# Minibinder variants against a polymerase beta nucleotidyltransferase domain

The target is a polymerase beta nucleotidyltransferase domain-containing protein from Ignavibacteria.

Target sequence: MINLLNTMLFEKKHKEKIIAEYLLAKDEVLFAYIFGSFVDKDNYHDIDIAVYLKDDFDKNDFKKFPYGYESGEIADLNLLVRSDVDFIVMNCAEILIQKRIIDRGIRIFSKDERKRISYENYIRKLYIDSAHLRNIRRHYLSGKIRNA

Starting binder sequence: SREEEERLRRELERLIEILKYYRRKGIKDKRIIRAVIEKAGDLAKEVEASGSSSLRELMAILAEELEKVLEAL

A model of the two together, with the target as the first chain:
Amino acid sequence: MINLLNTMLFEKKHKEKIIAEYLLAKDEVLFAYIFGSFVDKDNYHDIDIAVYLKDDFDKNDFKKFPYGYESGEIADLNLLVRSDVDFIVMNCAEILIQKRIIDRGIRIFSKDERKRISYENYIRKLYIDSAHLRNIRRHYLSGKIRNA
Amino acid sequence: SREEEERLRRELERLIEILKYYRRKGIKDKRIIRAVIEKAGDLAKEVEASGSSSLRELMAILAEELEKVLEAL
Repeated sequence: MINLLNTMLFEKKHKEKIIAEYLLAKDEVLFAYIFGSFVDKDNYHDIDIAVYLKDDFDKNDFKKFPYGYESGEIADLNLLVRSDVDFIVMNCAEILIQKRIIDRGIRIFSKDERKRISYENYIRKLYIDSAHLRNIRRHYLSGKIRNA
Repeated sequence: SREEEERLRRELERLIEILKYYRRKGIKDKRIIRAVIEKAGDLAKEVEASGSSSLRELMAILAEELEKVLEAL
């Protein structure tokens, strides 16, 4: 019988729900994803979380976040789900990481679907354009980046 | 009070998790480390004033995690 598999699937779904509820309650978070081994593998070691924050949110306010915004979120989430969590702010992550998250991640909620769709389209375009820019930089005499 | 003990417990546990994160990532930001040391000192005073043996145990864990981070610098 598959009682162990059902228990594992309920545990993953339960943790996903806890994470979604926690992040949804945060005013600064517009939408969020889970990605990495939690999504890709049956047996995961840690939970990779990505958020897109409101444009006017200052995560670098050291008076409010003396140990860093991300470290605080990781600490709170680790204690909440009793698992090792990694936490990425997509707004300032490298393009390759953002591209992987939007392509392979599971969106766990969105407060602003029009913004999310526009953001994902922008990142895909930027990924294509940055590939052209990388080629131009290698040759540095190749001229201007072509717009898509 | 019981409410104060629960607050101290949450603060200690949270700071322990923050230190584990920075050790895992290898982050060496001196400003953050100084902030952690200062908060840990403040918590140590409150823990001693509380008389709670369970809080002293958490404080010892925090001190150990802080030493691990400092040794990695």

All structures and binding outcomes here were computed predictions, and none was measured experimentally.

## 1. V36A+A40T

This variant ranked better than the starting binder and became the baseline, the design to beat. In binder helix 2, V36 had rested against target Y67, which alanine only grazed, while residue 40 made no lasting contact before or after. Binder I32 and A35 gained target P66, though L15 lost Y67. The smaller side chain may have let the helix settle closer, but neither swap was tested alone.

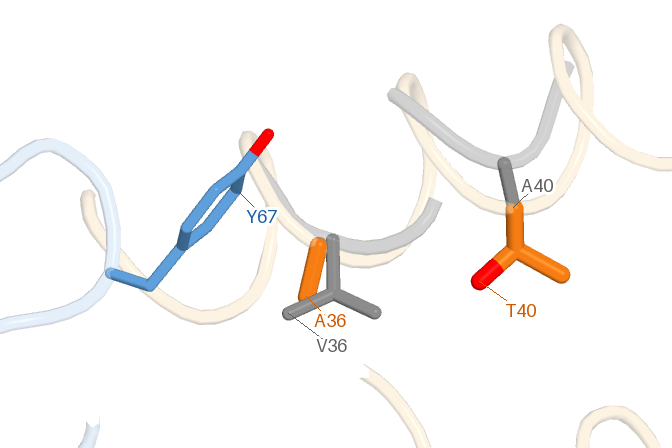
V36A+A40T near target Y67, with old side chains in gray, new ones in orange and target residues in blue. Each close-up shows one of several predicted models, with close polar atoms joined by dashes; a bond that most other predictions lack is treated as absent in the text.

## 2. E13K+A36P

The pair ranked far worse and was dropped. Lysine kept the glutamate's contact with target L79, and proline met target Y67, but binder R31 lost target F62 and I32 lost P66 and Y67. Proline lacks the backbone NH that a helix needs, so distortion of helix 2 was a plausible cause.

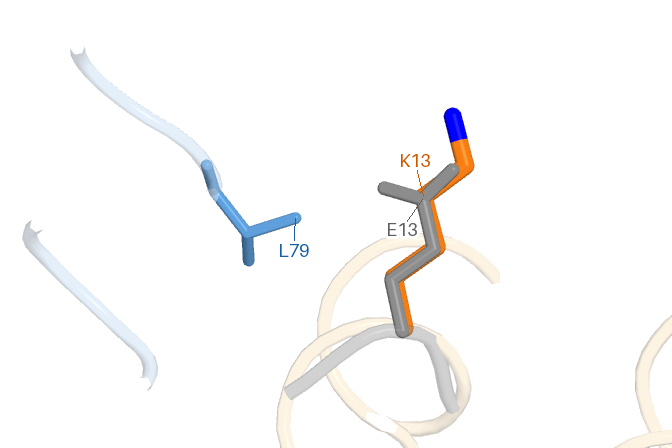
E13K beside target L79.

## 3. Y22W+I32W

With both tryptophans, the design ranked better and became the baseline. In helix 1, W22 gave up the tyrosine's hydrogen bond to the target Y67 backbone, but stayed against that residue and hydrogen-bonded to S71. W32 kept the isoleucine's contacts with target F62, P66 and Y67 and reached G68 too. Broad rings probably suited this aromatic loop, although the swaps' separate contributions were unknown.

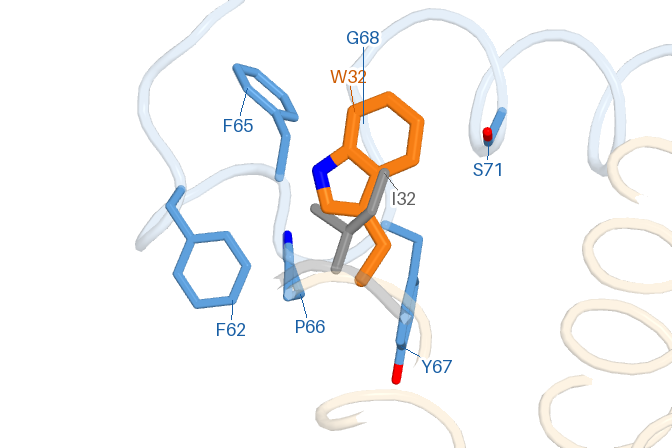
I32W with target F62, F65, P66, Y67, G68 and S71.

## 4. E13I+R31I

These swaps ranked far worse, leaving the baseline unchanged. I13 still touched target L79, but I31 hardly reached target F62, where arginine had rested. Neighboring binder W32 also lost F62 and P66, suggesting that the long arginine had helped seat helix 2 on the loop.

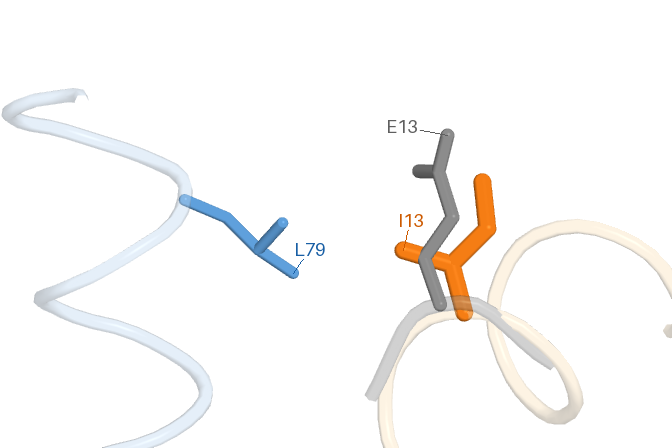
E13I beside target L79.

## 5. K30P+R34A

The ranking stayed about level, and neither swap was kept. These helix 2 positions had no persistent target contact in either form. Proline was perhaps tolerated here because it lay near the start of the helix.

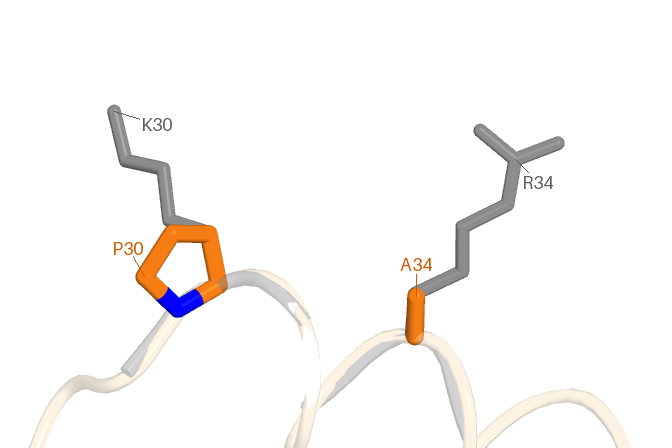
K30P+R34A, with no target residue close enough to be drawn.

## 6. E17A+A36S

This variant ranked worse and was discarded. Binder E17 had lain along target A75 and L79 and hydrogen-bonded to N78, whereas alanine reached only A75. S36 remained against target Y67, but binder W32 lost P66. Either the shorter reach at 17 or the added polarity at 36 could have been responsible.

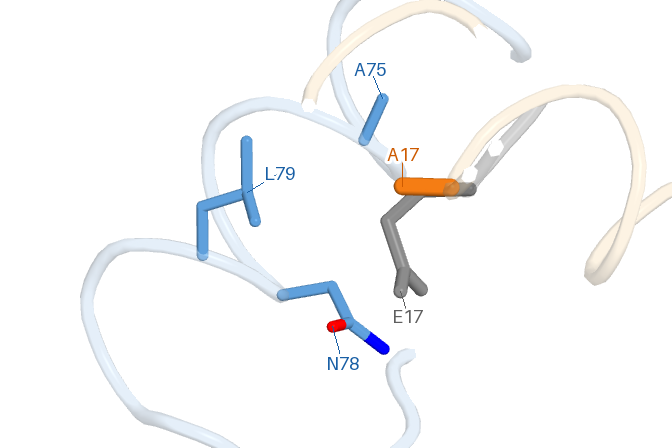
E17A with target A75, N78 and L79.

## 7. R10Y+E13A

The combination ranked better and was carried forward as the baseline. Binder R10 had made no consistent contact, while tyrosine hydrogen-bonded to target D76. A13 preserved the contact with target L79 without placing a charge beside that leucine. Either change could have helped.

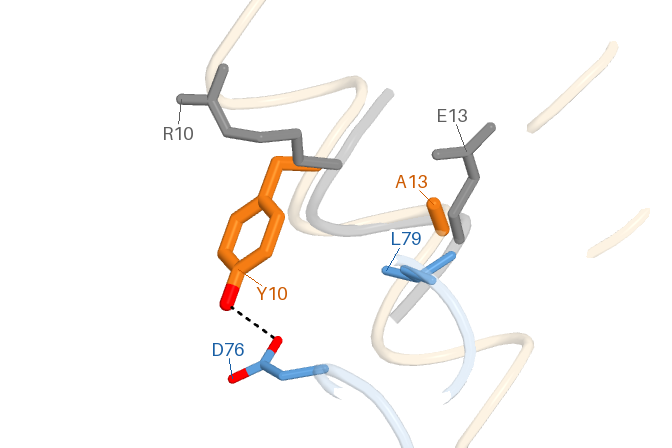
R10Y+E13A with target D76 and L79.

## 8. I18V+A36Q

Together these ranked far worse and were set aside. Binder I18 had bridged target Y67, S71 and A75, but valine, one carbon smaller, retained only S71. Q36 still met Y67, while binder W32 lost P66. An underfilled space at 18 or crowding at 36 may have outweighed a new salt bridge from binder R24 to target D46.

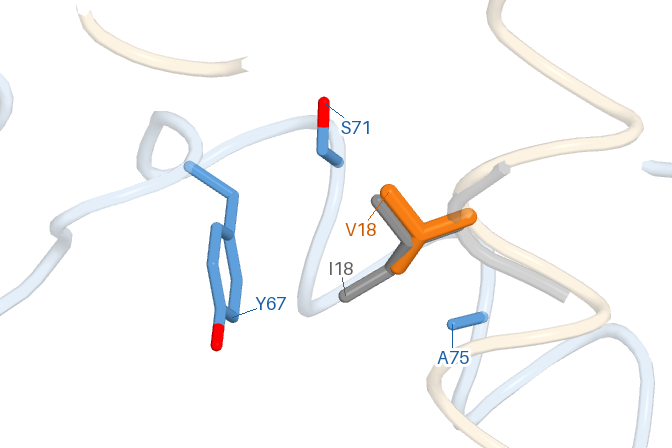
I18V with target Y67, S71 and A75.

## 9. R31I+W32L

The baseline held, as this variant ranked worse. I31 lost the arginine's contact with target F62. Leucine kept F62 and Y67 but lacked the tryptophan's reach to P66 and G68, and binder A35 lost P66 as well. Thinner coverage of the target loop was the likely cost.

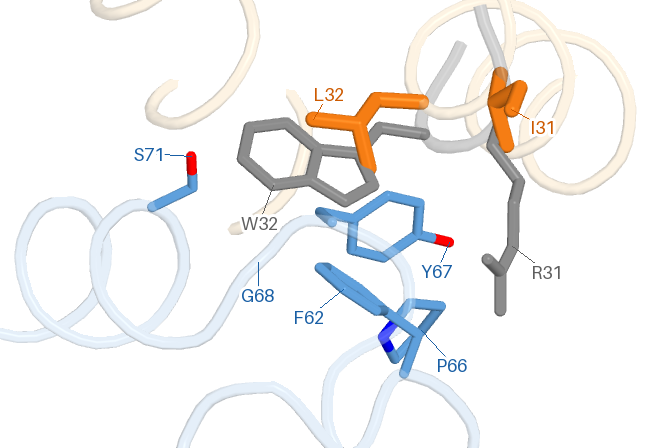
R31I+W32L with target F62, P66, Y67, G68 and S71.

## 10. Y21F+R24E

This pair ranked about the same and was not adopted. Phenylalanine lay against target S71 and I74 as tyrosine had, so the hydroxyl appeared dispensable. Glutamate lost the arginine's hydrogen bond to the target V85 backbone and its salt bridge with D86, with little apparent penalty.

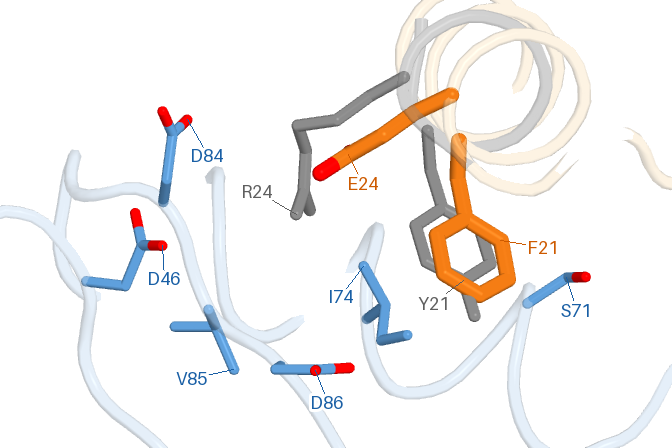
Y21F+R24E with target S71, I74, V85 and D86.

## 11. A13R+R24M

The ranking hardly moved, so the baseline stayed. Arginine touched target L79 as alanine had, suggesting that position 13 could accommodate a long, charged side chain. Methionine gave up the links from binder R24 to target V85 and D86.

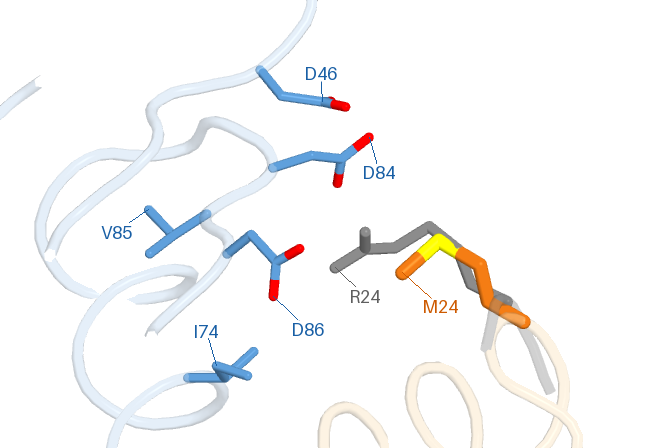
R24M near target D46, V85 and D86.

## 12. R24K+K25R

Exchanging these basic residues ranked about even with the baseline and was not retained. K24 left target V85 and D86 for a salt bridge with D46, while R25 maintained the lysine's bridge to D86. Either positive side chain seemed adequate beside this acidic patch.

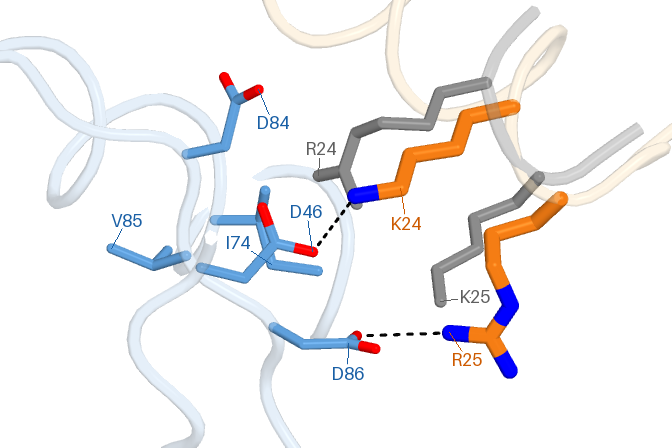
R24K+K25R with target D46, V85 and D86.

## 13. L15I+R24G

No clear change in rank followed, and the swaps were left behind. Isoleucine preserved the leucine's nonpolar contact with target Y67. Glycine removed the side chain at 24 along with its bonds to target V85 and D86, further evidence that these contributed little.

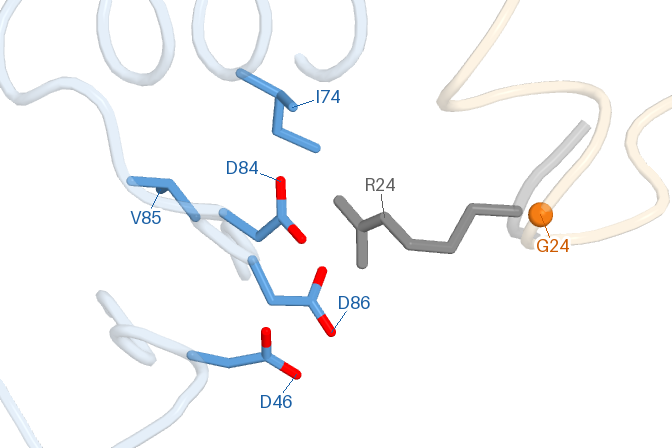
R24G near target D46, V85 and D86.

## 14. I18T+Y21F

This variant ranked far worse and went no further. Threonine kept target Y67 but lost S71 and A75, and binder W32 lost F62 and P66. F21 retained target S71 and I74 and had been tolerated in variant 10, which pointed to the smaller, more polar residue at 18.

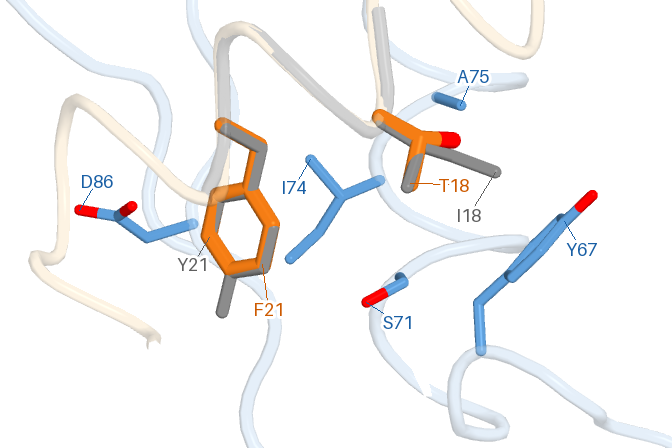
I18T+Y21F with target Y67, S71, I74 and A75.

## 15. I18E+R31Q

Ranking far worse, this pair was also dropped. Binder I18 had contacted target Y67, S71 and A75, and R31 had contacted F62, but the variant could not be placed reliably enough to compare contacts. A charge in the isoleucine's snug site was a plausible cause, though R31Q may have contributed.

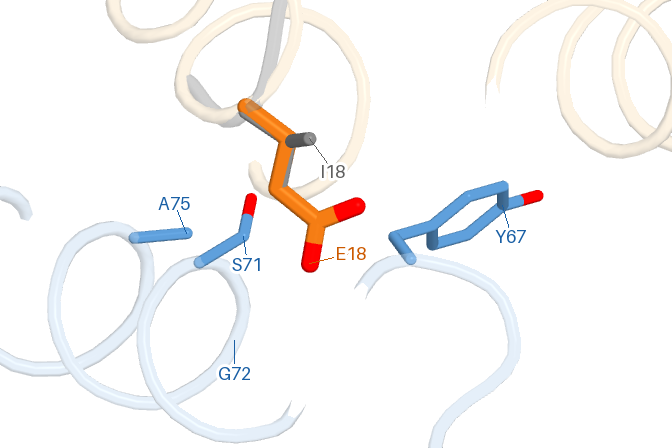
I18E with target Y67, S71, G72 and A75.

## 16. Y21F+R24D

The variant ranked much like the baseline, which remained in place. F21 again matched the tyrosine's contacts with target S71 and I74. Aspartate lost the arginine's bonds to target V85 and D86, yet even a negative charge near that acidic patch seemed tolerable.

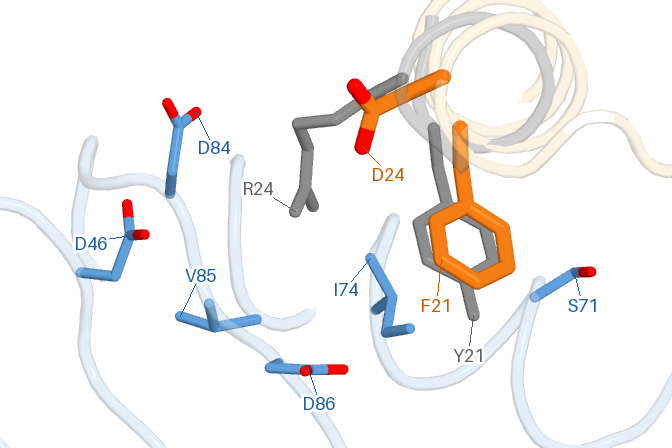
Y21F+R24D with target S71, I74, V85 and D86.

## 17. A13G+E17D

These shorter residues ranked far worse and were not kept. Glycine lost the alanine's contact with target L79. Aspartate retained A75 but lost L79 and the hydrogen bond to N78, despite sharing glutamate's charge. Reach probably mattered, and glycine may also have loosened helix 1.

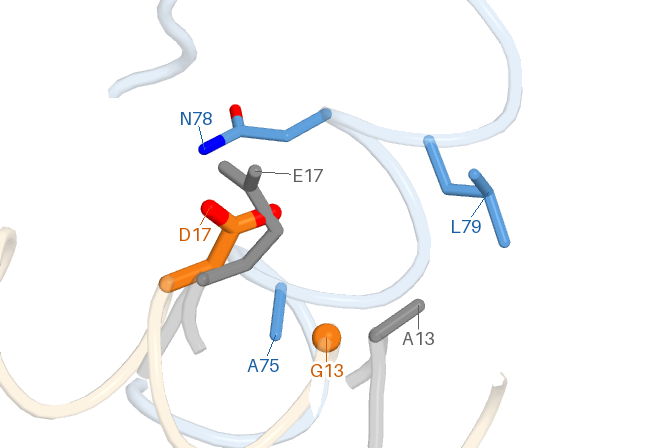
A13G+E17D with target A75, N78 and L79.

## 18. W22T+R31F

The result ranked far worse, and the baseline stood. Threonine lost the tryptophan's contact with target Y67 and its hydrogen bond to S71, whereas F31 still met F62. Binder W32 gained S71 as I18 lost it, and the A35 backbone hydrogen-bonded to Y67. The interface seemed to have rearranged around the missing ring, though R31F could not be cleared.

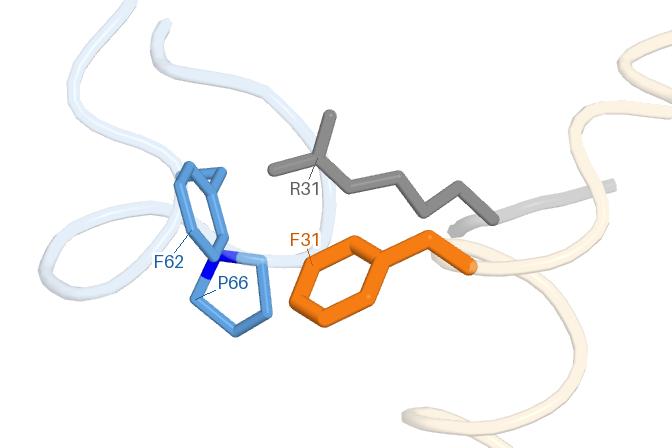
R31F with target F62 and P66.

## 19. A13N+R24A

This variant ranked roughly equal to the baseline and did not replace it. Asparagine maintained the alanine's contact with target L79. Alanine at 24 lost target V85 and D86, again without an evident cost.

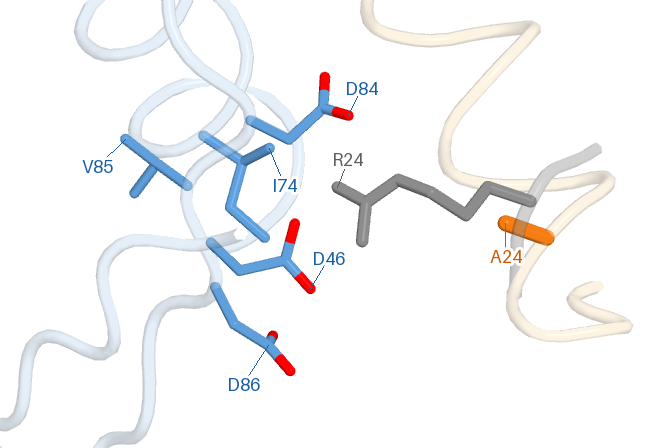
R24A near target D46, V85 and D86.

## The resulting design

The best design was variant 7, carrying R10Y+E13A+Y22W+I32W+V36A+A40T. It ranked far better than the start, and its interface was predicted with confidence.

Final binder sequence: SREEEERLRYELARLIEILKYWRRKGIKDKRWIRAAIEKTGDLAKEVEASGSSSLRELMAILAEELEKVLEAL

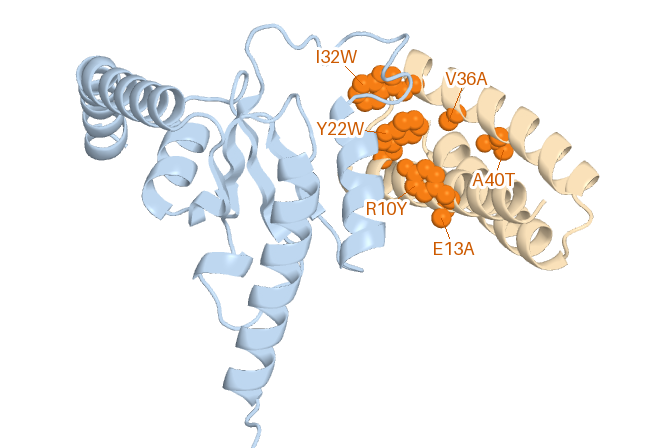
The whole final complex, with the target in pale blue, the binder in pale orange and side chains that differ from the start as orange spheres.

## What the predictions favor

The predictions favor close, largely nonpolar coverage of target Y67, the loop around it and the adjoining helix. On binder helix 1, that means isoleucine at 18 across target Y67, S71 and A75, tryptophan at 22 against Y67 and S71, an aromatic ring at 21 over I74, and leucine or isoleucine at 15. On helix 2, they favor tryptophan at 32 across target F62 through to G68, with small alanines at 35 and 36. Arginine at 31 is worth keeping, since every variant replacing it ranked lower, though each carried another swap.

Among polar contacts, the favored arrangement has binder E17 reaching target N78, and Y10 and R14 meeting D76. Lysine or arginine at 25 can pair with target D86. Position 24 appears free to vary despite its modelled salt bridge, and position 13 accepts alanine, asparagine or arginine beside target L79.

The changes to avoid are smaller or polar residues at 18, shorter ones at 17, loss of the ring at 22 or 32, glycine at 13, and proline or polar residues at 36. Because all swaps came in pairs, these position-by-position preferences remain inferences about predicted binding.